# Changing a minibinder against a NodB homology domain protein

The target is a NodB homology domain-containing protein from unclassified Bacteroidota.

Target sequence: MKSVNKIMNAEKNIYLTFDDGPTPEVTLRVLALLKEYNAKATFFCLGKNVEQFPEIYNEILIQGHAVGNHSYSHLNGWITNNKKYFADVNKASVLIKSRLFRPPYGKLLPIQWFIIKKSYKIVFWTCLSKDYSEKINEEKILYRVKKASKNNAVIVFHDTIKASKKLLNILPEYLEFLKSENFNCVLIK

Starting binder: QLSREELRRLMEKVMRESAEFLDNLDEDDFDNVEEFREYMRFFMFVFRSLNGDGDDDDDDFDDA

All structures and outcomes here come from computer predictions of the binding interface, not from measurements.

## Step 1: Position 42

Q: In the binder's second helix, Phe42 has no consistent contact with the target. What happens on changing phenylalanine 42 to histidine?

A: Computed binding goes up sharply. His42 rests against the target's Phe124 and Trp125, which its smaller, more polar ring may suit better. Contacts also rearrange along the binder's first helix, where Glu17 gains a hydrogen bond to the backbone of target Ile111. This design becomes the template, the base for further changes.

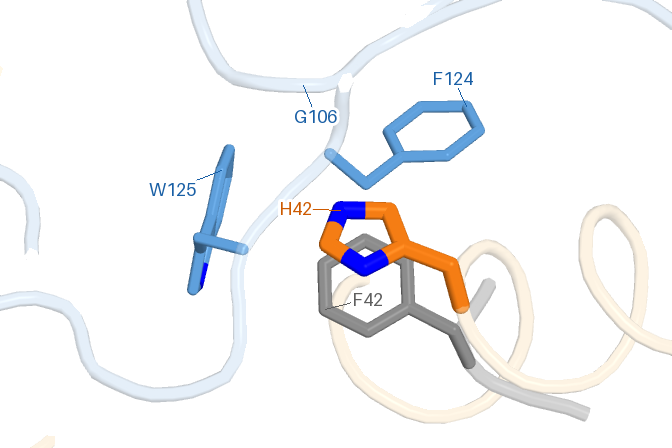
Phenylalanine 42 to histidine near target Gly106, Phe124 and Trp125, with the old binder overlaid on the new pose, the old side chain gray, the new one orange and target residues blue. The close-ups each come from a single predicted structure, whose polar contacts are dashed; the discussion ignores those that don't recur across predictions.

## Step 2: Positions 10 and 63

Q: Binder Leu10, in the first helix, touches target Trp78, while Asp63 in the tail touches target Tyr132. What about leucine 10 to asparagine with aspartate 63 to glutamate?

A: The pair comes out behind in the prediction. Glu63 keeps Tyr132 and adds a salt bridge to target Lys162, but Asn10 loses Trp78. Giving up that hydrophobic contact may outweigh the new charge pair.

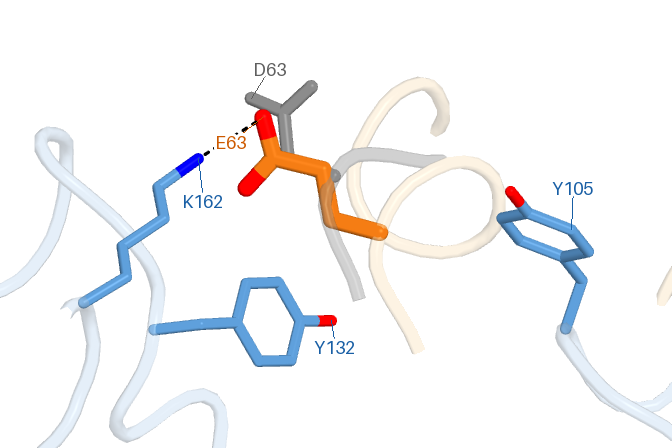
Aspartate 63 to glutamate, with target Tyr105, Tyr132 and Lys162.

## Step 3: Positions 36, 43, 59 and 60

Q: Binder Phe36 and Phe43 meet target Trp113 and Trp78, respectively, while Asp59 and Asp60 graze target Lys130 and Tyr132. How does the binder fare with phenylalanine 36 to valine, phenylalanine 43 to tryptophan, aspartate 59 to serine and aspartate 60 to alanine?

A: Computed binding drops steeply, and the binder cannot be placed reliably on the target. Shrinking one interface ring while enlarging another could spoil the helix's fit, but there are no dependable contacts to show which change matters.

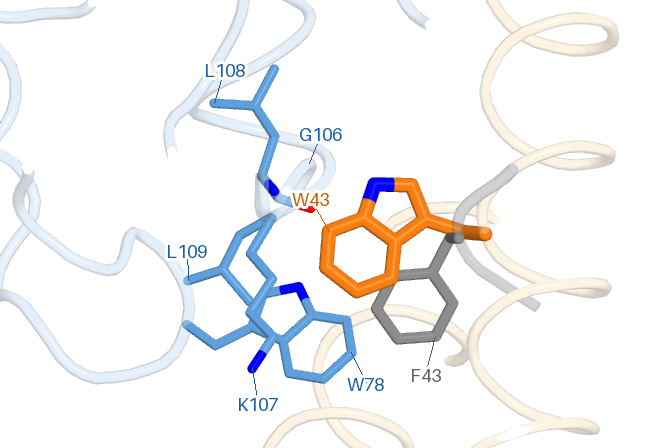
Phenylalanine 43 to tryptophan, overlaid on the earlier design's pose, with target Trp78, Gly106, Lys107, Leu108 and Leu109.

## Step 4: Positions 17 and 63

Q: Binder Glu17 lies against target Pro110 and Ile111 and hydrogen-bonds to the latter's backbone; Asp63 touches target Tyr132. What follows from glutamate 17 to histidine and aspartate 63 to leucine?

A: Together they are predicted to destabilize the complex severely. His17 retains only Pro110, and Leu63 finds no lasting partner. A carboxylate is a good acceptor for an exposed backbone NH, so losing it at 17 is one plausible cause.

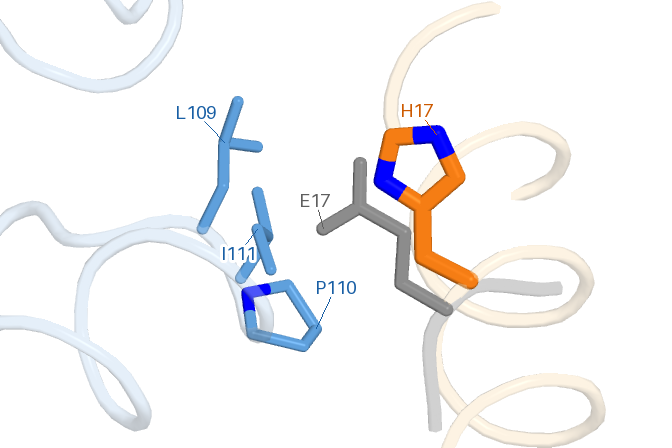
Glutamate 17 to histidine, with target Leu109, Pro110 and Ile111.

## Step 5: Positions 43 and 50

Q: Phe43 and Leu50, on the binder's second helix, both contact target Trp78. What do phenylalanine 43 to leucine and leucine 50 to phenylalanine do?

A: Computed binding goes down. Leu43 still reaches Trp78, while Phe50 meets target Lys107 instead. Trp78 may prefer an aromatic neighbor at 43, or position 50 may accommodate a ring poorly.

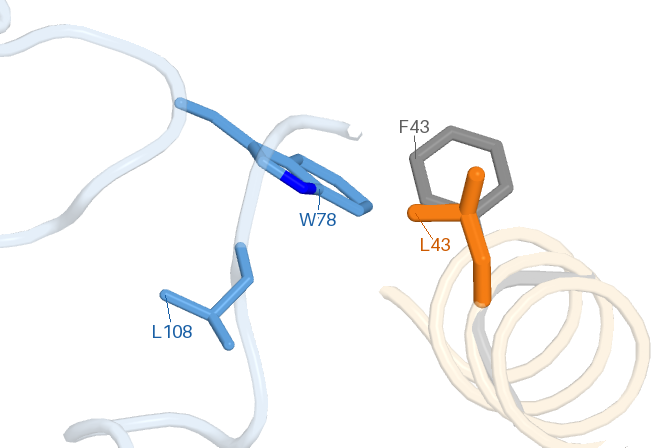
Phenylalanine 43 to leucine, with target Trp78 and Leu108.

## Step 6: Positions 35 and 39

Q: Binder Glu35 touches target Trp113 and forms a salt bridge with Lys117. Binder Tyr39 sits among target Leu108, Pro110, Trp113 and Phe124, hydrogen-bonding to the Leu108 backbone. What about glutamate 35 to phenylalanine plus tyrosine 39 to tryptophan?

A: This variant comes out far behind in the prediction. Phe35 contacts Trp113, Phe114 and Lys117 but cannot form the salt bridge. Trp39 keeps the hydrogen bond yet loses Phe124. The binder shifts, and its Glu17 loses the bond to target Ile111, suggesting that the added bulk displaces it.

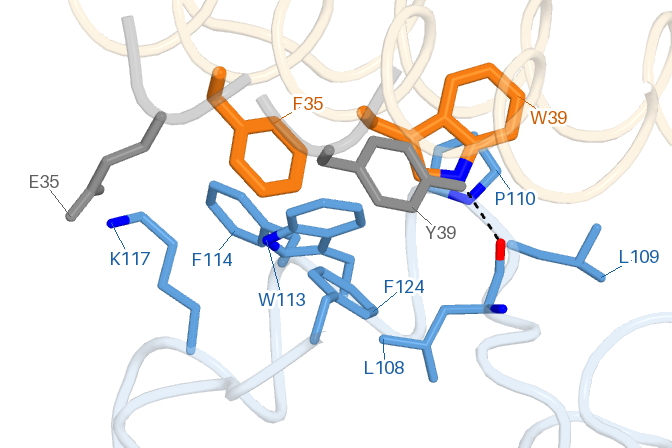
Tyrosine 39 to tryptophan and glutamate 35 to phenylalanine, with target Leu108, Leu109, Pro110, Trp113, Phe114, Lys117 and Phe124.

## Step 7: Position 35

Q: The template's Glu35 contacts target Trp113 and pairs with Lys117. What does glutamate 35 to tryptophan do alone?

A: It is predicted to destabilize the complex. Trp35 leans on target Phe114 and Lys117, but the salt bridge disappears, as does the hydrogen bond from binder Asn32 to that lysine. Both rings tried here remove the negative charge, which Lys117 probably favors over extra hydrophobic surface.

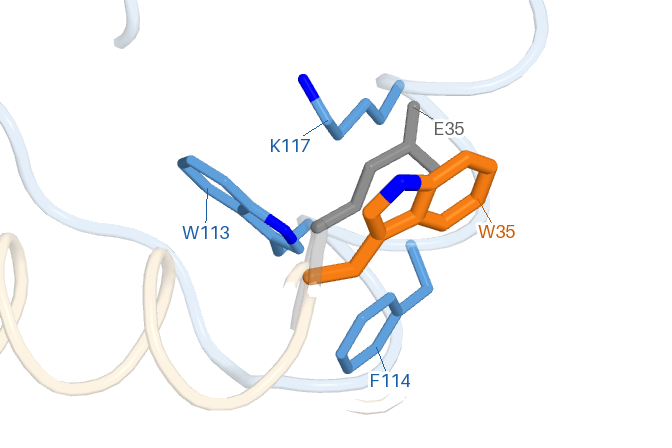
Glutamate 35 to tryptophan, with the old binder overlaid on the new pose, near target Trp113, Phe114 and Lys117.

## Step 8: Position 57

Q: In the binder's acidic tail, Asp57 makes a backbone hydrogen bond to target Lys130 and a salt bridge with Lys140. What is the effect of aspartate 57 to proline?

A: Computed binding hardly moves, so the template stays. Pro57 holds neither contact, but binder Asp56 gains a salt bridge with target Arg144. A tail this rich in aspartates can perhaps trade one charge pair for another.

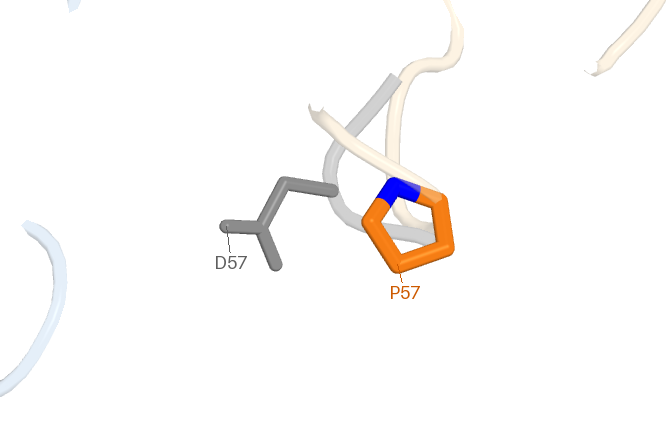
Aspartate 57 to proline, with the old binder overlaid on the new pose and no target residue near enough to draw.

## Step 9: Positions 21 and 50

Q: Phe21, in the binder's first helix, touches target Trp113 and Phe114, and Leu50 touches target Trp78. How do phenylalanine 21 to valine and leucine 50 to valine fare?

A: They come out ahead in the prediction and form the new template. Val21 keeps both partners and adds target Pro110 and Ile111, while binder Asn24 and Leu25 now reach Phe114. Val50 only brushes target Trp78 and Lys107. Smaller side chains may let the helices settle closer, though neither change is tested alone.

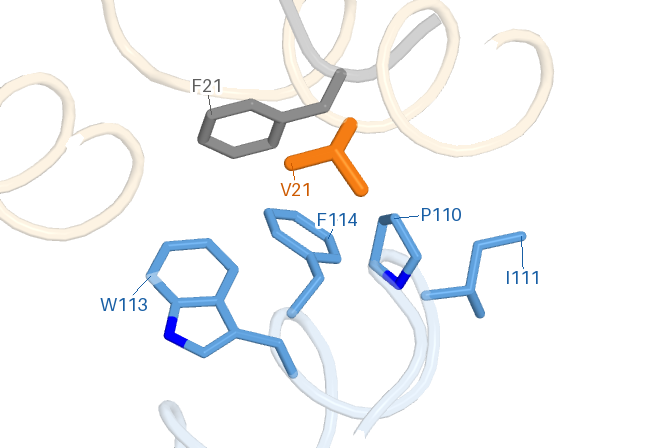
Phenylalanine 21 to valine, with target Pro110, Ile111, Trp113 and Phe114.

## Step 10: Positions 18 and 25

Q: Binder Ser18 skims target Pro110, and Leu25, between the helices, rests on target Phe114. What about serine 18 to alanine and leucine 25 to isoleucine?

A: The prediction is essentially level, and neither change is kept. Ala18 remains marginal, Ile25 loosens its contact with Phe114, and binder Phe36 gains Pro110. These small shifts may cancel out.

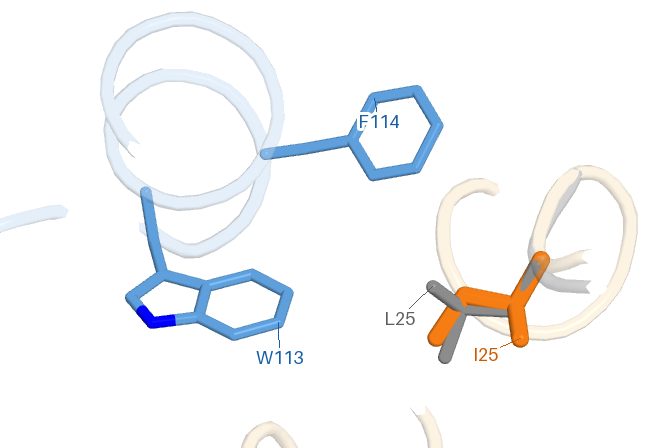
Leucine 25 to isoleucine, with target Trp113 and Phe114.

## Step 11: Positions 24, 25, 36 and 39

Q: Binder Asn24 and Leu25 touch target Phe114, Phe36 touches Trp113, and Tyr39 occupies its site by Leu108, Pro110, Trp113 and Phe124. What comes of asparagine 24 to arginine, leucine 25 to valine, phenylalanine 36 to tyrosine and tyrosine 39 to histidine?

A: Computed binding goes down heavily. Arg24 keeps Phe114 and Tyr36 adds Pro110, but Val25 loses its contact. His39 preserves the hydrogen bond to Leu108 while losing Pro110 and Phe124. Thinner hydrophobic coverage is a likely explanation, although the four effects cannot be separated.

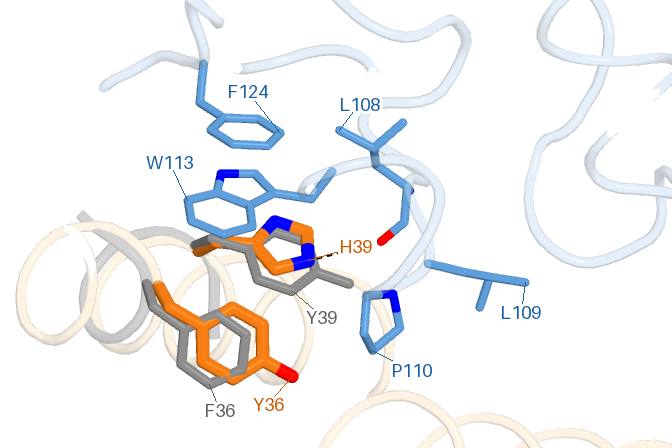
Tyrosine 39 to histidine and phenylalanine 36 to tyrosine, with target Leu108, Leu109, Pro110, Trp113 and Phe124.

## Step 12: Positions 39 and 47

Q: Binder Tyr39 supplies both nonpolar contacts and the hydrogen bond to target Leu108, while Phe47 lies against target Trp78. What happens with tyrosine 39 to methionine and phenylalanine 47 to valine?

A: Computed binding is about the same, leaving the template in place. Met39 lacks the hydrogen bond but still reaches target Pro110, Trp113 and Phe124, and Val47 keeps Trp78. Filling the nonpolar site at 39 seems to matter more than that bond.

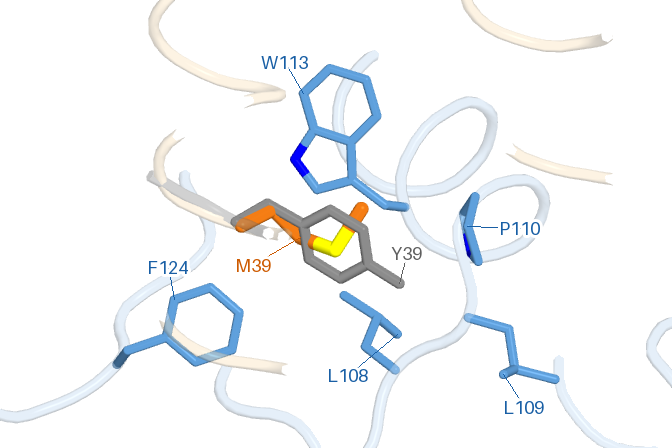
Tyrosine 39 to methionine, with target Leu108, Leu109, Pro110, Trp113 and Phe124.

## Step 13: Positions 24, 33, 39 and 47

Q: Binder Asn24 touches target Phe114, Val33 has no regular partner, Tyr39 bonds to target Leu108, and Phe47 meets target Trp78. What about asparagine 24 to alanine, valine 33 to arginine, tyrosine 39 to phenylalanine and phenylalanine 47 to tyrosine?

A: The set is predicted to stabilize the complex and becomes the template. Phe39 gives up the hydrogen bond but keeps all of tyrosine's neighbors and adds target Leu109. Ala24 and Tyr47 retain their partners, and Arg33 makes no stable contact. A fully nonpolar ring may fit best at 39, but the credit belongs to the group.

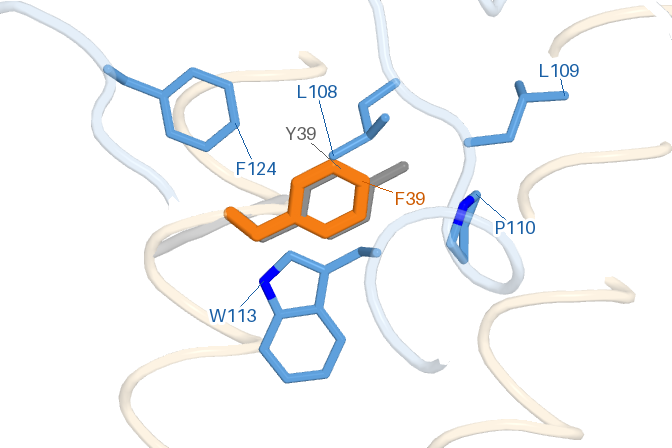
Tyrosine 39 to phenylalanine, with target Leu108, Leu109, Pro110, Trp113 and Phe124.

## Step 14: Positions 54 and 64

Q: In the binder's tail, Gly54 has no persistent contact and Ala64 touches target Tyr132. What do glycine 54 to proline and alanine 64 to asparagine do?

A: They leave computed binding roughly unchanged and are not kept. Neither new residue holds on to the target, so the Tyr132 contact at 64 appears to contribute little.

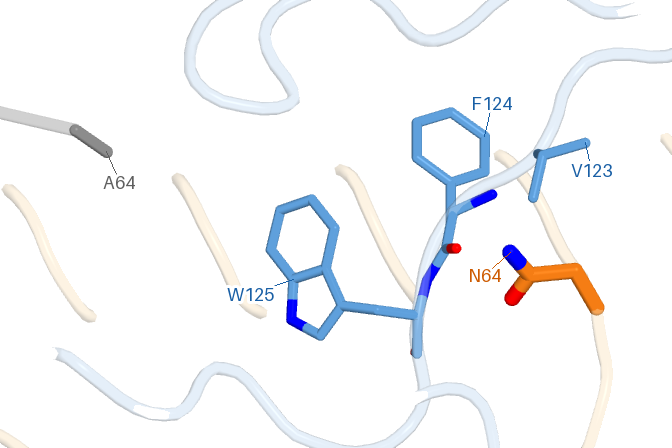
Alanine 64 to asparagine, with the old binder overlaid on the new pose, near target Val123, Phe124 and Trp125.

## Step 15: Positions 2 and 18

Q: Binder Leu2 grazes target Trp78 and Ile79, and Ser18 grazes Pro110. What about leucine 2 to methionine and serine 18 to alanine?

A: The variant about ties with the template in the prediction and is set aside. Met2 only brushes Trp78, and Ala18 remains at the fringe of Pro110. Both positions are probably too peripheral for such mild changes to matter.

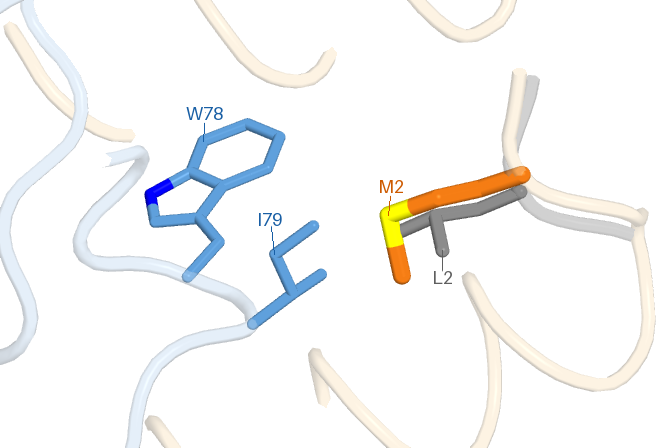
Leucine 2 to methionine, with target Trp78 and Ile79.

## What the predictions favor

The best design comes from step 13 and combines the changes of steps 1, 9 and 13. It comes out far ahead of the start, with a confidently predicted interface.

Final binder: QLSREELRRLMEKVMRESAEVLDALDEDDFDNREEFREFMRHFMFVYRSVNGDGDDDDDDFDDA

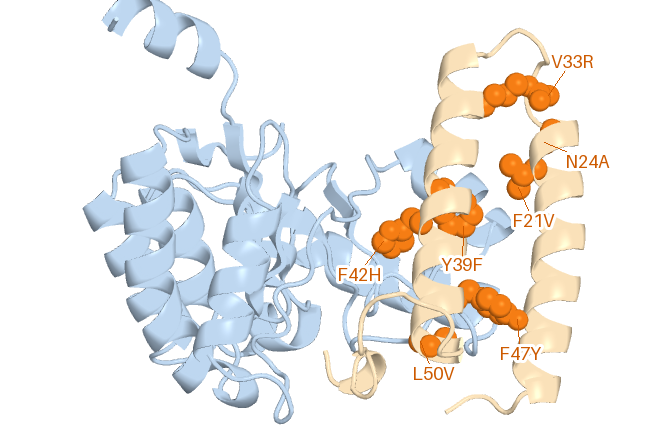
The final complex, with the target pale blue, the binder pale orange and side chains that differ from the start as orange spheres.

The predictions favor a close hydrophobic fit over the target's stretch from Leu108 to Phe114. The binder supplies it with a compact valine at 21, Ala24 and Leu25 beside Phe114, and phenylalanines at 36 and 39. Position 39 seems to need a nonpolar side chain that reaches both Pro110 and Phe124, with the hydrogen bond optional. Binder Leu10, Phe43, Val46 and Tyr47 cover target Trp78, and binder Phe61 meets target Tyr105, Trp125 and Leu128.

Among polar residues, the predictions favor histidine at 42, against target Phe124 and Trp125, the only gain traced to a single change. They also favor keeping Glu35 for target Lys117 and, less certainly, Glu17 for the Ile111 backbone. The tail pairs its aspartates with basic target residues and tolerates some changes.

Avoid trading Glu35 for a large ring. Be wary, too, of tryptophan or histidine at 39, phenylalanine at 50, asparagine at 10 and replacements for Phe36 or Phe43, all of which fall behind in the predictions but are tried only alongside other changes.